# Mutating a nanobody against a phage protein

The target, a phage protein: MAVPDEPPNDPITASLLNAFRNTCRGRRYIAGAAGAFPMRLSAREISDWLEAHPLPLPRRYVDEVMFALDDVALAKDEE

The starting binder, a 121-residue nanobody: EVQLLESGGGEVQPGGSLRLSCAASGFTVSISLMHWYRQAPGKQREWVSTIIGSGSTFYASSVKGRFTISRDNAKNTLYLQMSSLRAEDTAVYYCAKLSVSPSGDYIYFYWGQGTLVTVKP

This is the structural model for those sequences.
């Protein structure tokens, strides 16, 4: 049985998740009848953080992973 | 509930190969960020490889060219094919699933129990 745990603190994982966490602070929400709905992060939002805080990975790989994190963040909870 | 069960670990000679499996239930592997991590005795757990929903794969520099992450969507199973194994690869290998919230305030990893890989000197 798997239980949720805090993320690993190795430099690559920590840096990538910190980038995602900080980029999420700029996430926009659209008001709807059922409440506010999160918008997907844009390439600009991701780029603004990464240009100031480069990661030790090829930038195109980081972009792919950041968008994949955003896809998972906006998906329904696992059931 | 989320469950991850690793298998395929064992003892192997340097230069040998092993294939690790991670049977998953309670969520869909093909749309998830799935990872392999490893932990050698006395060291912190380190990232090995990731596969994302699109099928793109990523590797730590220490294993690139020797390890291949893959998945079988019909079996909801993640794999790690390890080749050209070295003494430094000796560790407990963990399958992991990442879950994140839209705000970034909640980031969790779900871990399997681990499977031991020993590369004999």
């Amino acid at each position: 049985m798997a239980v949720p745990d805090e993320p690993p603190n190795d430099p690559i994982t920590a840096s990538l998740l910190n980038a995602f966490r900080n980029t999420c602070r700029g996430r926009r929400y659209i008001a709807g009848a059922a409440g506010a709905f999160p918008m997907r992060l844009s390439a600009r939002e991701i780029s603004d953080w990464l240009e100031a805080h480069p990661l030790p990975l090829p930038r195109r790989y980081v972009d792919e992973v950041m968008f994949a994190l955003d896809d998972v963040a906006l998906a329904k909870d696992e059931e | 509930e989320v469950q991850l069960l690793e298998s395929g670990g064992g003892e192997v000679q340097p230069g040998g190969s092993l294939r690790l499996s991670c049977a998953a239930s309670g969520f869909t592997v093909s749309i998830s960020l799935m990872h392999w991590y490893r932990q050698a005795p006395g060291k912190q757990r380190e990232w090995v490889s990731t596969i994302i929903g699109s099928g793109s794969t990523f590797y730590a520099s220490s294993v690139k060219g020797r390890f291949t992450i893959s998945r079988d969507n019909a079996k909801n199973t993640l794999y790690l094919q390890m080749s050209s194994l070295r003494a430094e690869d000796t560790a407990v290998y963990y399958c992991a699933k990442l879950s994140v919230s839209p705000s970034g305030d909640y980031i969790y990893f779900y871990w399997g129990q681990g499977t031991l890989v020993t590369v004999k000197p």

The target's helices offer nonpolar side chains (L17, F20, A68, L69, V72) alongside charged ones (R21, E64). The site also includes a target loop from N9 to I12 and an acidic tail around D77 and E78.

All structures here are computed, and every binding outcome comes from a prediction of the interface, not a measurement. Numbering is sequential along each chain and follows no antibody scheme. Below, residues belong to the binder unless marked as the target's. Each mutant is built on and compared with the working design, the best so far.

## Y108T

Q: Up, down, or flat: predicted binding after Y108T?

A: Flat. Tyrosine and threonine at this CDR3 position both rest against target P4, suggesting that the ring is dispensable. V100 loses touch with target V72, and Y110 with target A2, at no evident cost. The starting sequence remains the working design.

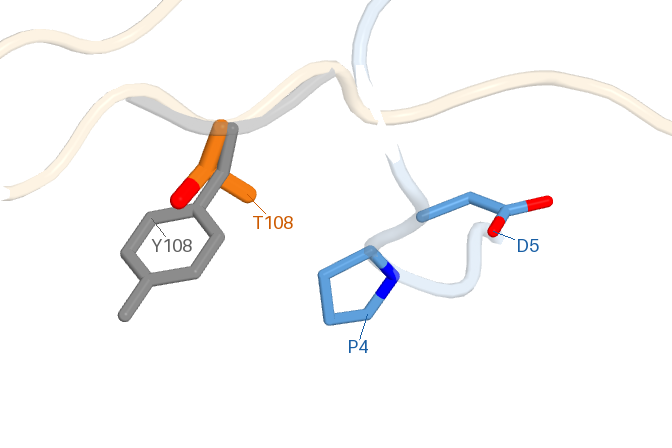
Y108T beside target P4 and D5, with the old side chain gray, the new one orange and target residues blue. Throughout, dashed lines are the polar contacts of just the one model drawn; the description keeps to bonds found in a majority of the models.

## G26Y and Y110M

Q: If the binder carried G26Y and Y110M, would its predicted binding get stronger?

A: No, it would be expected to weaken. In CDR3, Y110 lies against target A2, V3 and P4, whereas methionine finds no lasting partner. In CDR1, Y26 only grazes target E79, and framework residues E1 and V2 let go of the target's N-terminus. Either mutation could be responsible, and neither is kept.

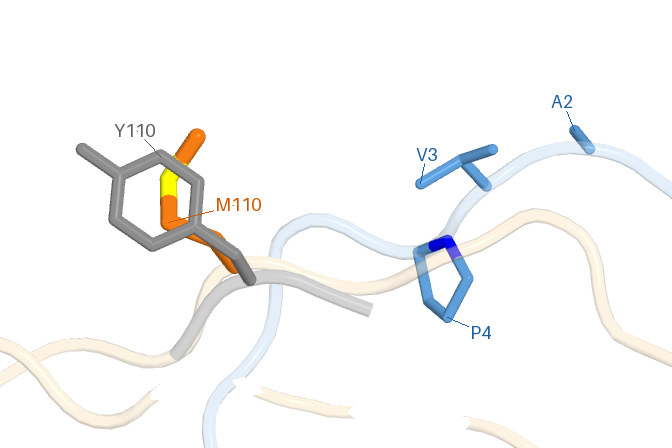
Y110M with target A2, V3 and P4.

## G26S and S56K

Q: My budget covers only mutants predicted to bind better. Does G26S with S56K qualify?

A: It doesn't; predicted binding is flat. Position 26 makes no stable contact either way. In CDR2, K56 replaces serine's hydrogen bond to target E64 with a salt bridge, while I52 loses contact with that glutamate. The exchange may simply be even, and the working design stays.

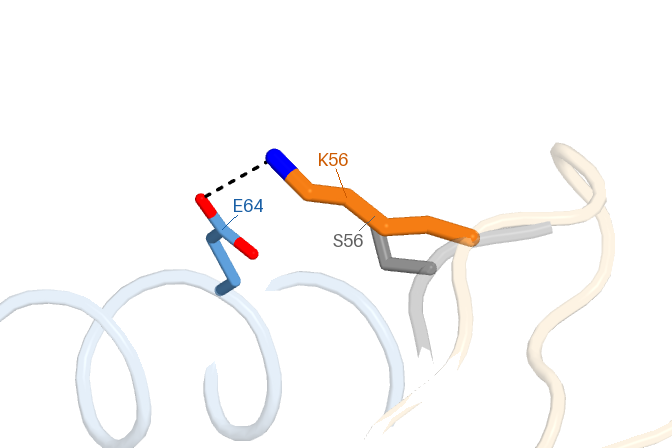
S56K with target E64.

## S32A and F109Y

Q: Compared with the working design, does the S32A and F109Y mutant have improved predicted binding?

A: Yes, predicted binding improves. In CDR3, F109 touches target P7 and P8 and forms a backbone hydrogen bond with target D5. Tyrosine keeps the target P7 contact and, with its added hydroxyl, can hydrogen-bond to target D10, as it does here. The pose shifts, bringing framework W47 against that aspartate too. A32 in CDR1 just brushes target V72. This mutant cannot divide the credit, and both mutations are carried forward.

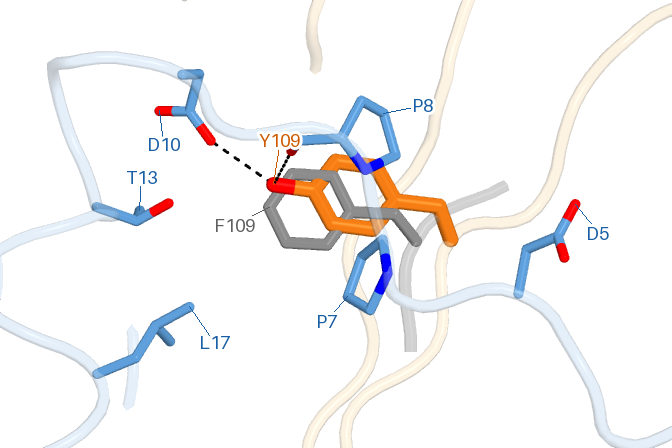
F109Y among target D5, P7, P8, D10, T13 and L17.

## I52T

Q: Does predicted binding go up, go down, or stay flat after I52T?

A: Down. I52 in CDR2 spans target E64 and A68, but the smaller, more polar threonine reaches only the alanine. The binder shifts, and S54 and S56 lose their hydrogen bonds to target E64. Isoleucine's bulk probably helps seat CDR2 on the helix, and it stays.

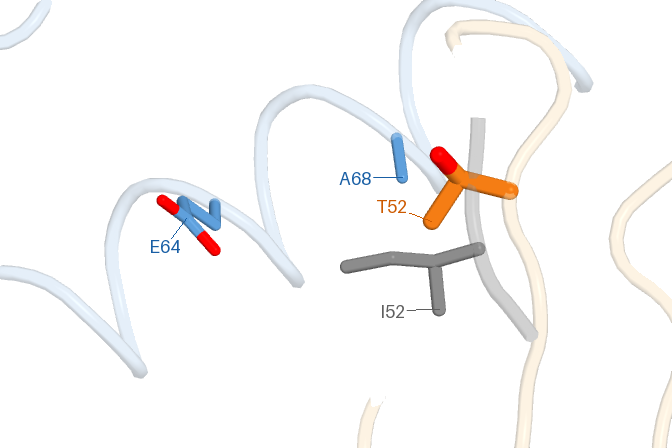
I52T with target E64 and A68.

## Y108T alongside A32 and Y109

Q: If the present working design carried Y108T, would its modelled binding get stronger?

A: Yes, it is predicted to strengthen. Neither side chain now holds a steady contact with the target, so direct contacts do not explain the gain. Elsewhere, L33 meets target I12, T50 meets target P11, and Y37 hydrogen-bonds to target D10. The effect seems indirect and dependent on background, since the same mutation was neutral earlier. Y108T is kept.

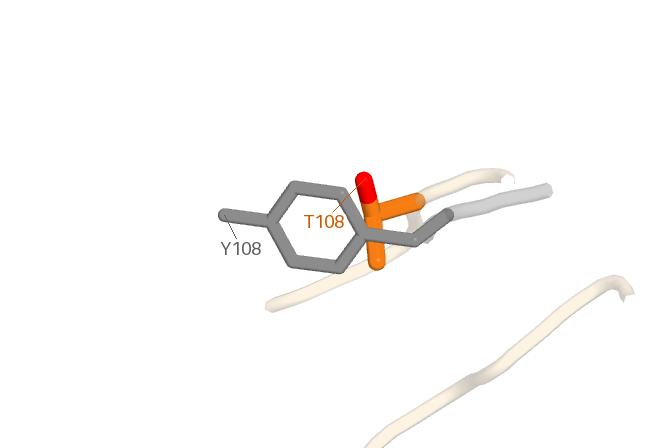
Y108T, with no target residue near enough to draw.

## H35D

Q: I can only afford mutants with better predicted binding. Does H35D qualify?

A: It doesn't; predicted binding goes down. H35 in CDR1 sits against target D10, while aspartate makes no lasting contact, plausibly because the like charges repel. The pose changes, separating L33 from target I12 and breaking the bond from Y37 to target D10. Histidine stays.

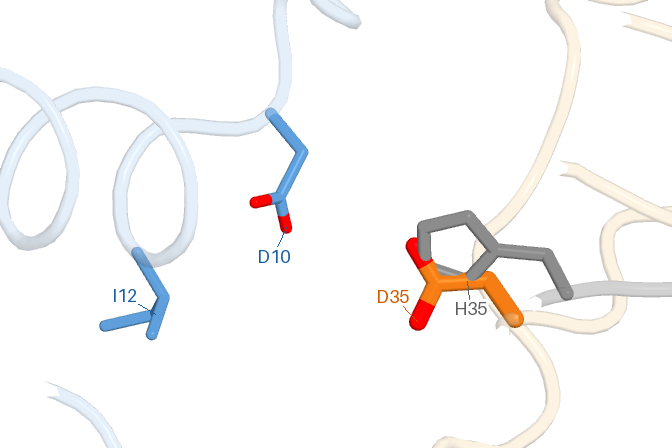
H35D with target D10 and I12.

## T28Q and S54I

Q: Against the working design, do T28Q and S54I improve computed binding?

A: No, computed binding declines. T28 in CDR1 hydrogen-bonds to target D77, and glutamine loses that hold. In CDR2, I54 still touches target E64 but lacks serine's hydroxyl for bonding to it. Contacts with target D10 and I12 also drop away. Each mutation deprives a carboxylate of a partner, so either may contribute. Both are discarded.

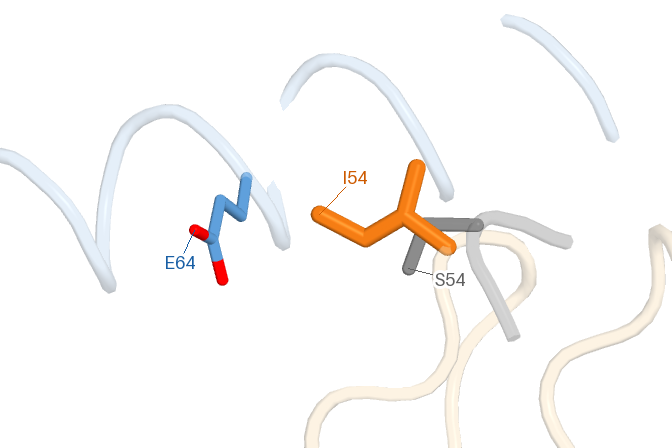
S54I with target E64.

## Y109F

Q: Up, down, or flat: expected binding after Y109F?

A: Down. Removing the hydroxyl removes the hydrogen bond to target D10. Phenylalanine settles among target P7, P8 and L17, and in the shifted pose H35 leaves target D10 and L33 leaves target I12. This reversal isolates position 109 and suggests that its polar anchor is worth more than extra nonpolar contact. Tyrosine stays.

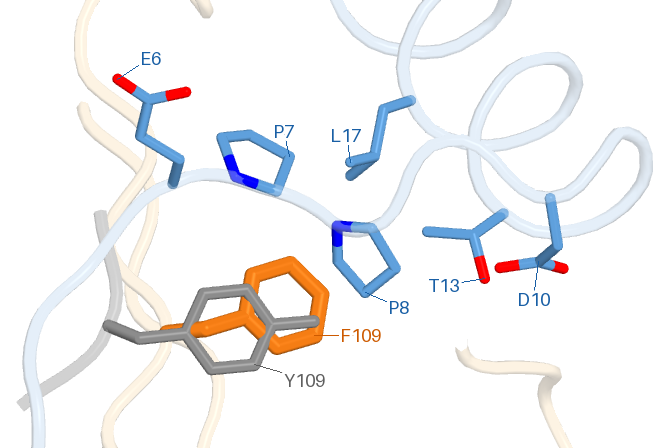
Y109F among target E6, P7, P8, D10, T13 and L17.

## H35R

Q: If the binder carried H35R, would its predicted binding get stronger?

A: No, it is predicted to weaken instead. Arginine might seem a natural partner for target D10, which histidine touches, but it hydrogen-bonds to target T13. Y37 loses its bond to target D10, L33 leaves target I12, and W47 leaves target N9. The long side chain probably fits poorly against this loop despite its charge, and it is not kept.

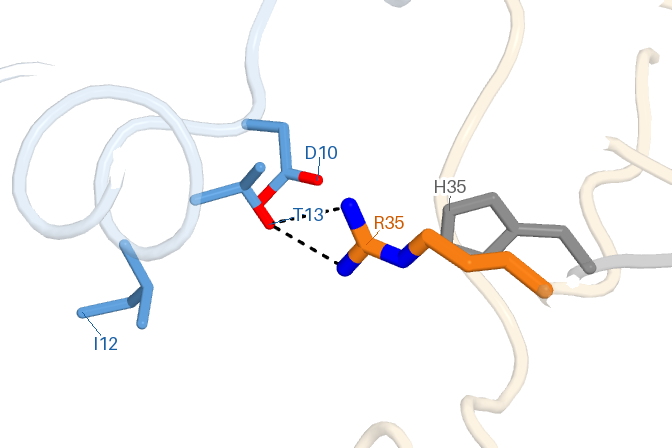
H35R with target D10, I12 and T13.

## S56T

Q: Only a predicted gain in binding earns a place in my budget. Does S56T qualify?

A: It doesn't; predicted binding is flat. Threonine retains a hydroxyl and the hydrogen bond to target E64, and adds some packing there. The backbone of E1 bonds to the target's tail, while P102 leaves target A73. These changes bring no clear advantage, so S56 stays.

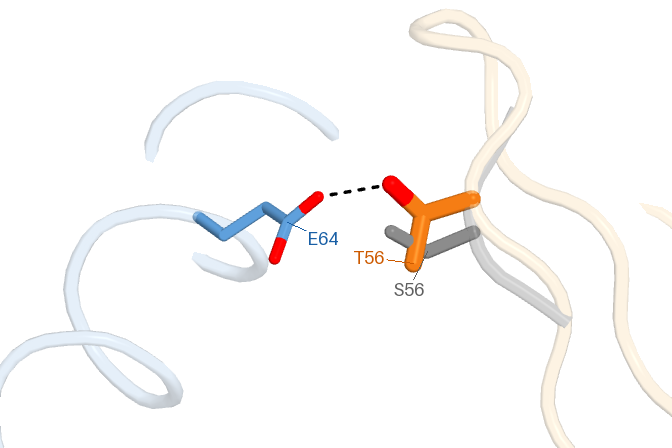
S56T with target E64.

## I107V

Q: Compared with the working design, does I107V improve predicted binding?

A: Yes, predicted binding improves. Both residues at this CDR3 position lean on target L17, valine with one carbon fewer. S99 gains a hydrogen bond to target D77, although L33, P102 and Y109 lose contact with target L69, A73 and P7, respectively. The smaller side chain may let CDR3 settle better, but the contacts do not establish this. I107V joins the working design.

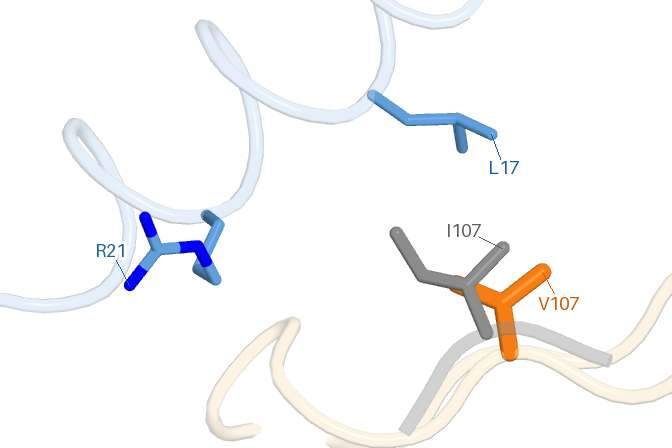
I107V with target L17 and R21.

## I31V and T50W

Q: Up, down, or flat: modelled binding after I31V and T50W?

A: Far down. In CDR1, valine gives up isoleucine's faint contacts with target D71, V72 and A75. In CDR2, T50 fits against target P11, whereas the much larger tryptophan reaches target L16 and V65. The binder moves, losing the L33 contact with target I12 and the Y37 bond to target D10. Crowding by tryptophan is plausible, though it is not tested alone. Neither mutation is kept.

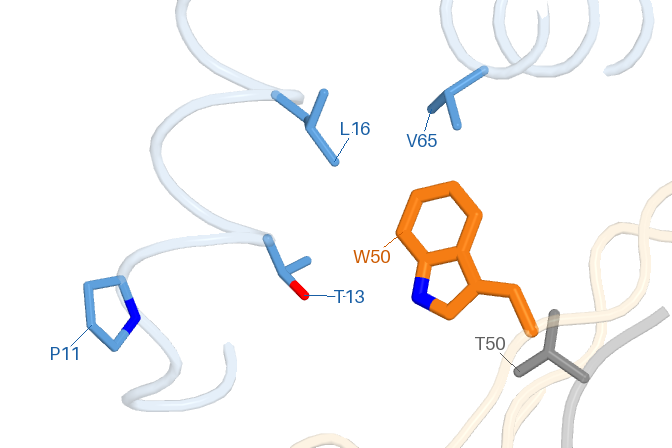
T50W with target P11, T13, L16 and V65.

## D105A and V107I

Q: If the binder carried D105A and V107I, would its computed binding get stronger?

A: No, it would be expected to weaken. D105 in CDR3 lies against the oppositely charged target R21, a contact that alanine loses. I107 still touches target L17, but the bond from S99 to target D77 disappears. Undoing I107V could explain the decline by itself, leaving the cost of D105A uncertain. The working design is unchanged.

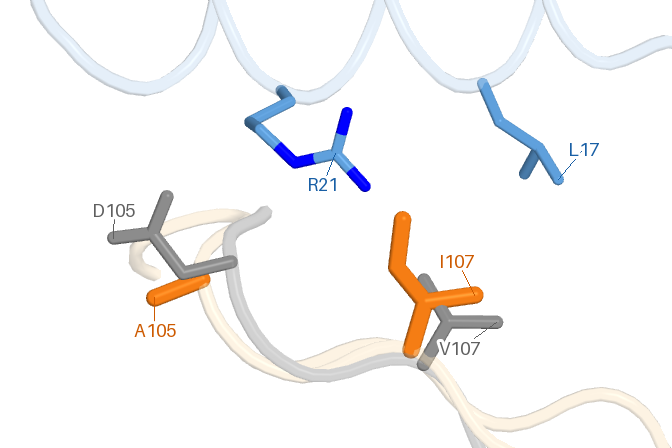
V107I and D105A with target L17 and R21.

## I52N

Q: I have budget only for better predicted binders. Does I52N qualify?

A: It doesn't; predicted binding falls sharply. Isoleucine rests on target E64 and A68, but the asparagine mutant cannot be placed reliably on the target, so its contacts are unknown. Together with I52T, this suggests that the position needs nonpolar bulk. I52 stays.

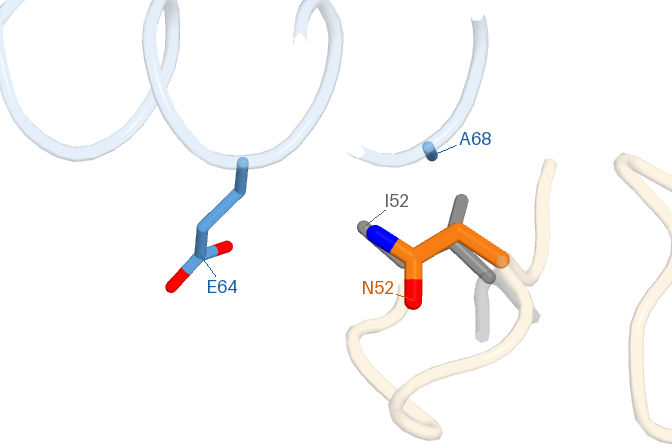
I52N with target E64 and A68.

## H35W

Q: Relative to the working design, does H35W improve predicted binding?

A: No, predicted binding declines steeply. Tryptophan trades histidine's contact with target D10 for a glancing touch on target T13 and L16. The pose shifts, parting W47 from target D10 and L33 from target I12. The larger ring probably disturbs the fit against the loop, as aspartate and arginine seem to do in other ways. H35 stays.

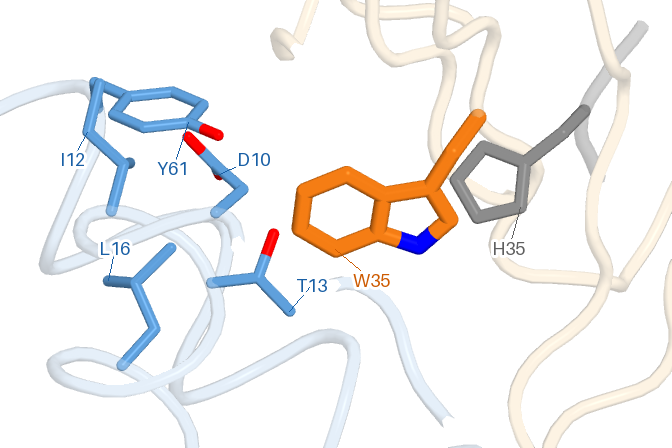
H35W among target D10, I12, T13, L16 and Y61.

## The resulting design

The best design overall carries S32A, I107V, Y108T and F109Y. It is predicted to bind far better than the start, with a confidently modelled interface.

Its sequence: EVQLLESGGGEVQPGGSLRLSCAASGFTVSIALMHWYRQAPGKQREWVSTIIGSGSTFYASSVKGRFTISRDNAKNTLYLQMSSLRAEDTAVYYCAKLSVSPSGDYVTYYWGQGTLVTVKP

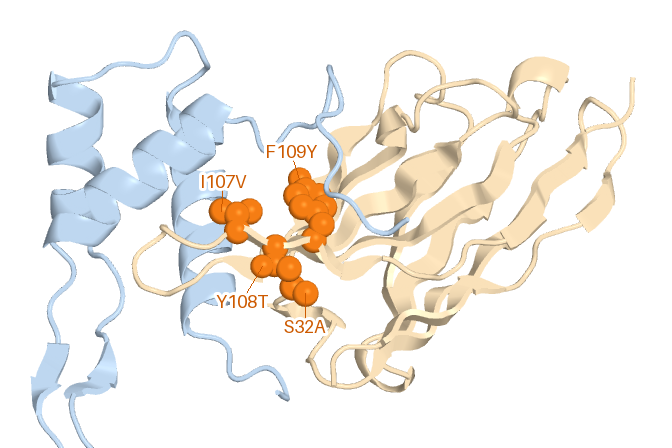
The final complex, with the target pale blue, the binder pale orange and the side chains that differ from the start as orange spheres.

## What this target wants from a binder

The predictions favor a close fit around the target loop from N9 to I12. Y37 and Y109 hydrogen-bond to target D10, with H35 and W47 alongside, while T50 and F58 cover target P11, and L33 and L98 cover target I12. Tyrosine is preferred to phenylalanine at 109, and histidine to aspartate, arginine or tryptophan at 35.

At target E64 and A68, they favor nonpolar I52 next to hydrogen-bond donors at 54 and 56. Position 56 appears tolerant, accepting threonine or, alongside G26S, lysine.

In CDR3, they favor valine over isoleucine at 107, against target L17, and threonine at 108 once A32 and Y109 are present. V100 occupies the nonpolar patch around target F20 and L69, P102 meets target R27 and P38, and K97 and S99 engage target D77, although no mutant tests these positions.

The predictions argue against small polar residues at 52 and charged or oversized ones at 35. Less certainly, because the evidence comes from paired mutations, they also discourage a bulky residue at 50 and the loss of hydroxyls at 28 and 54.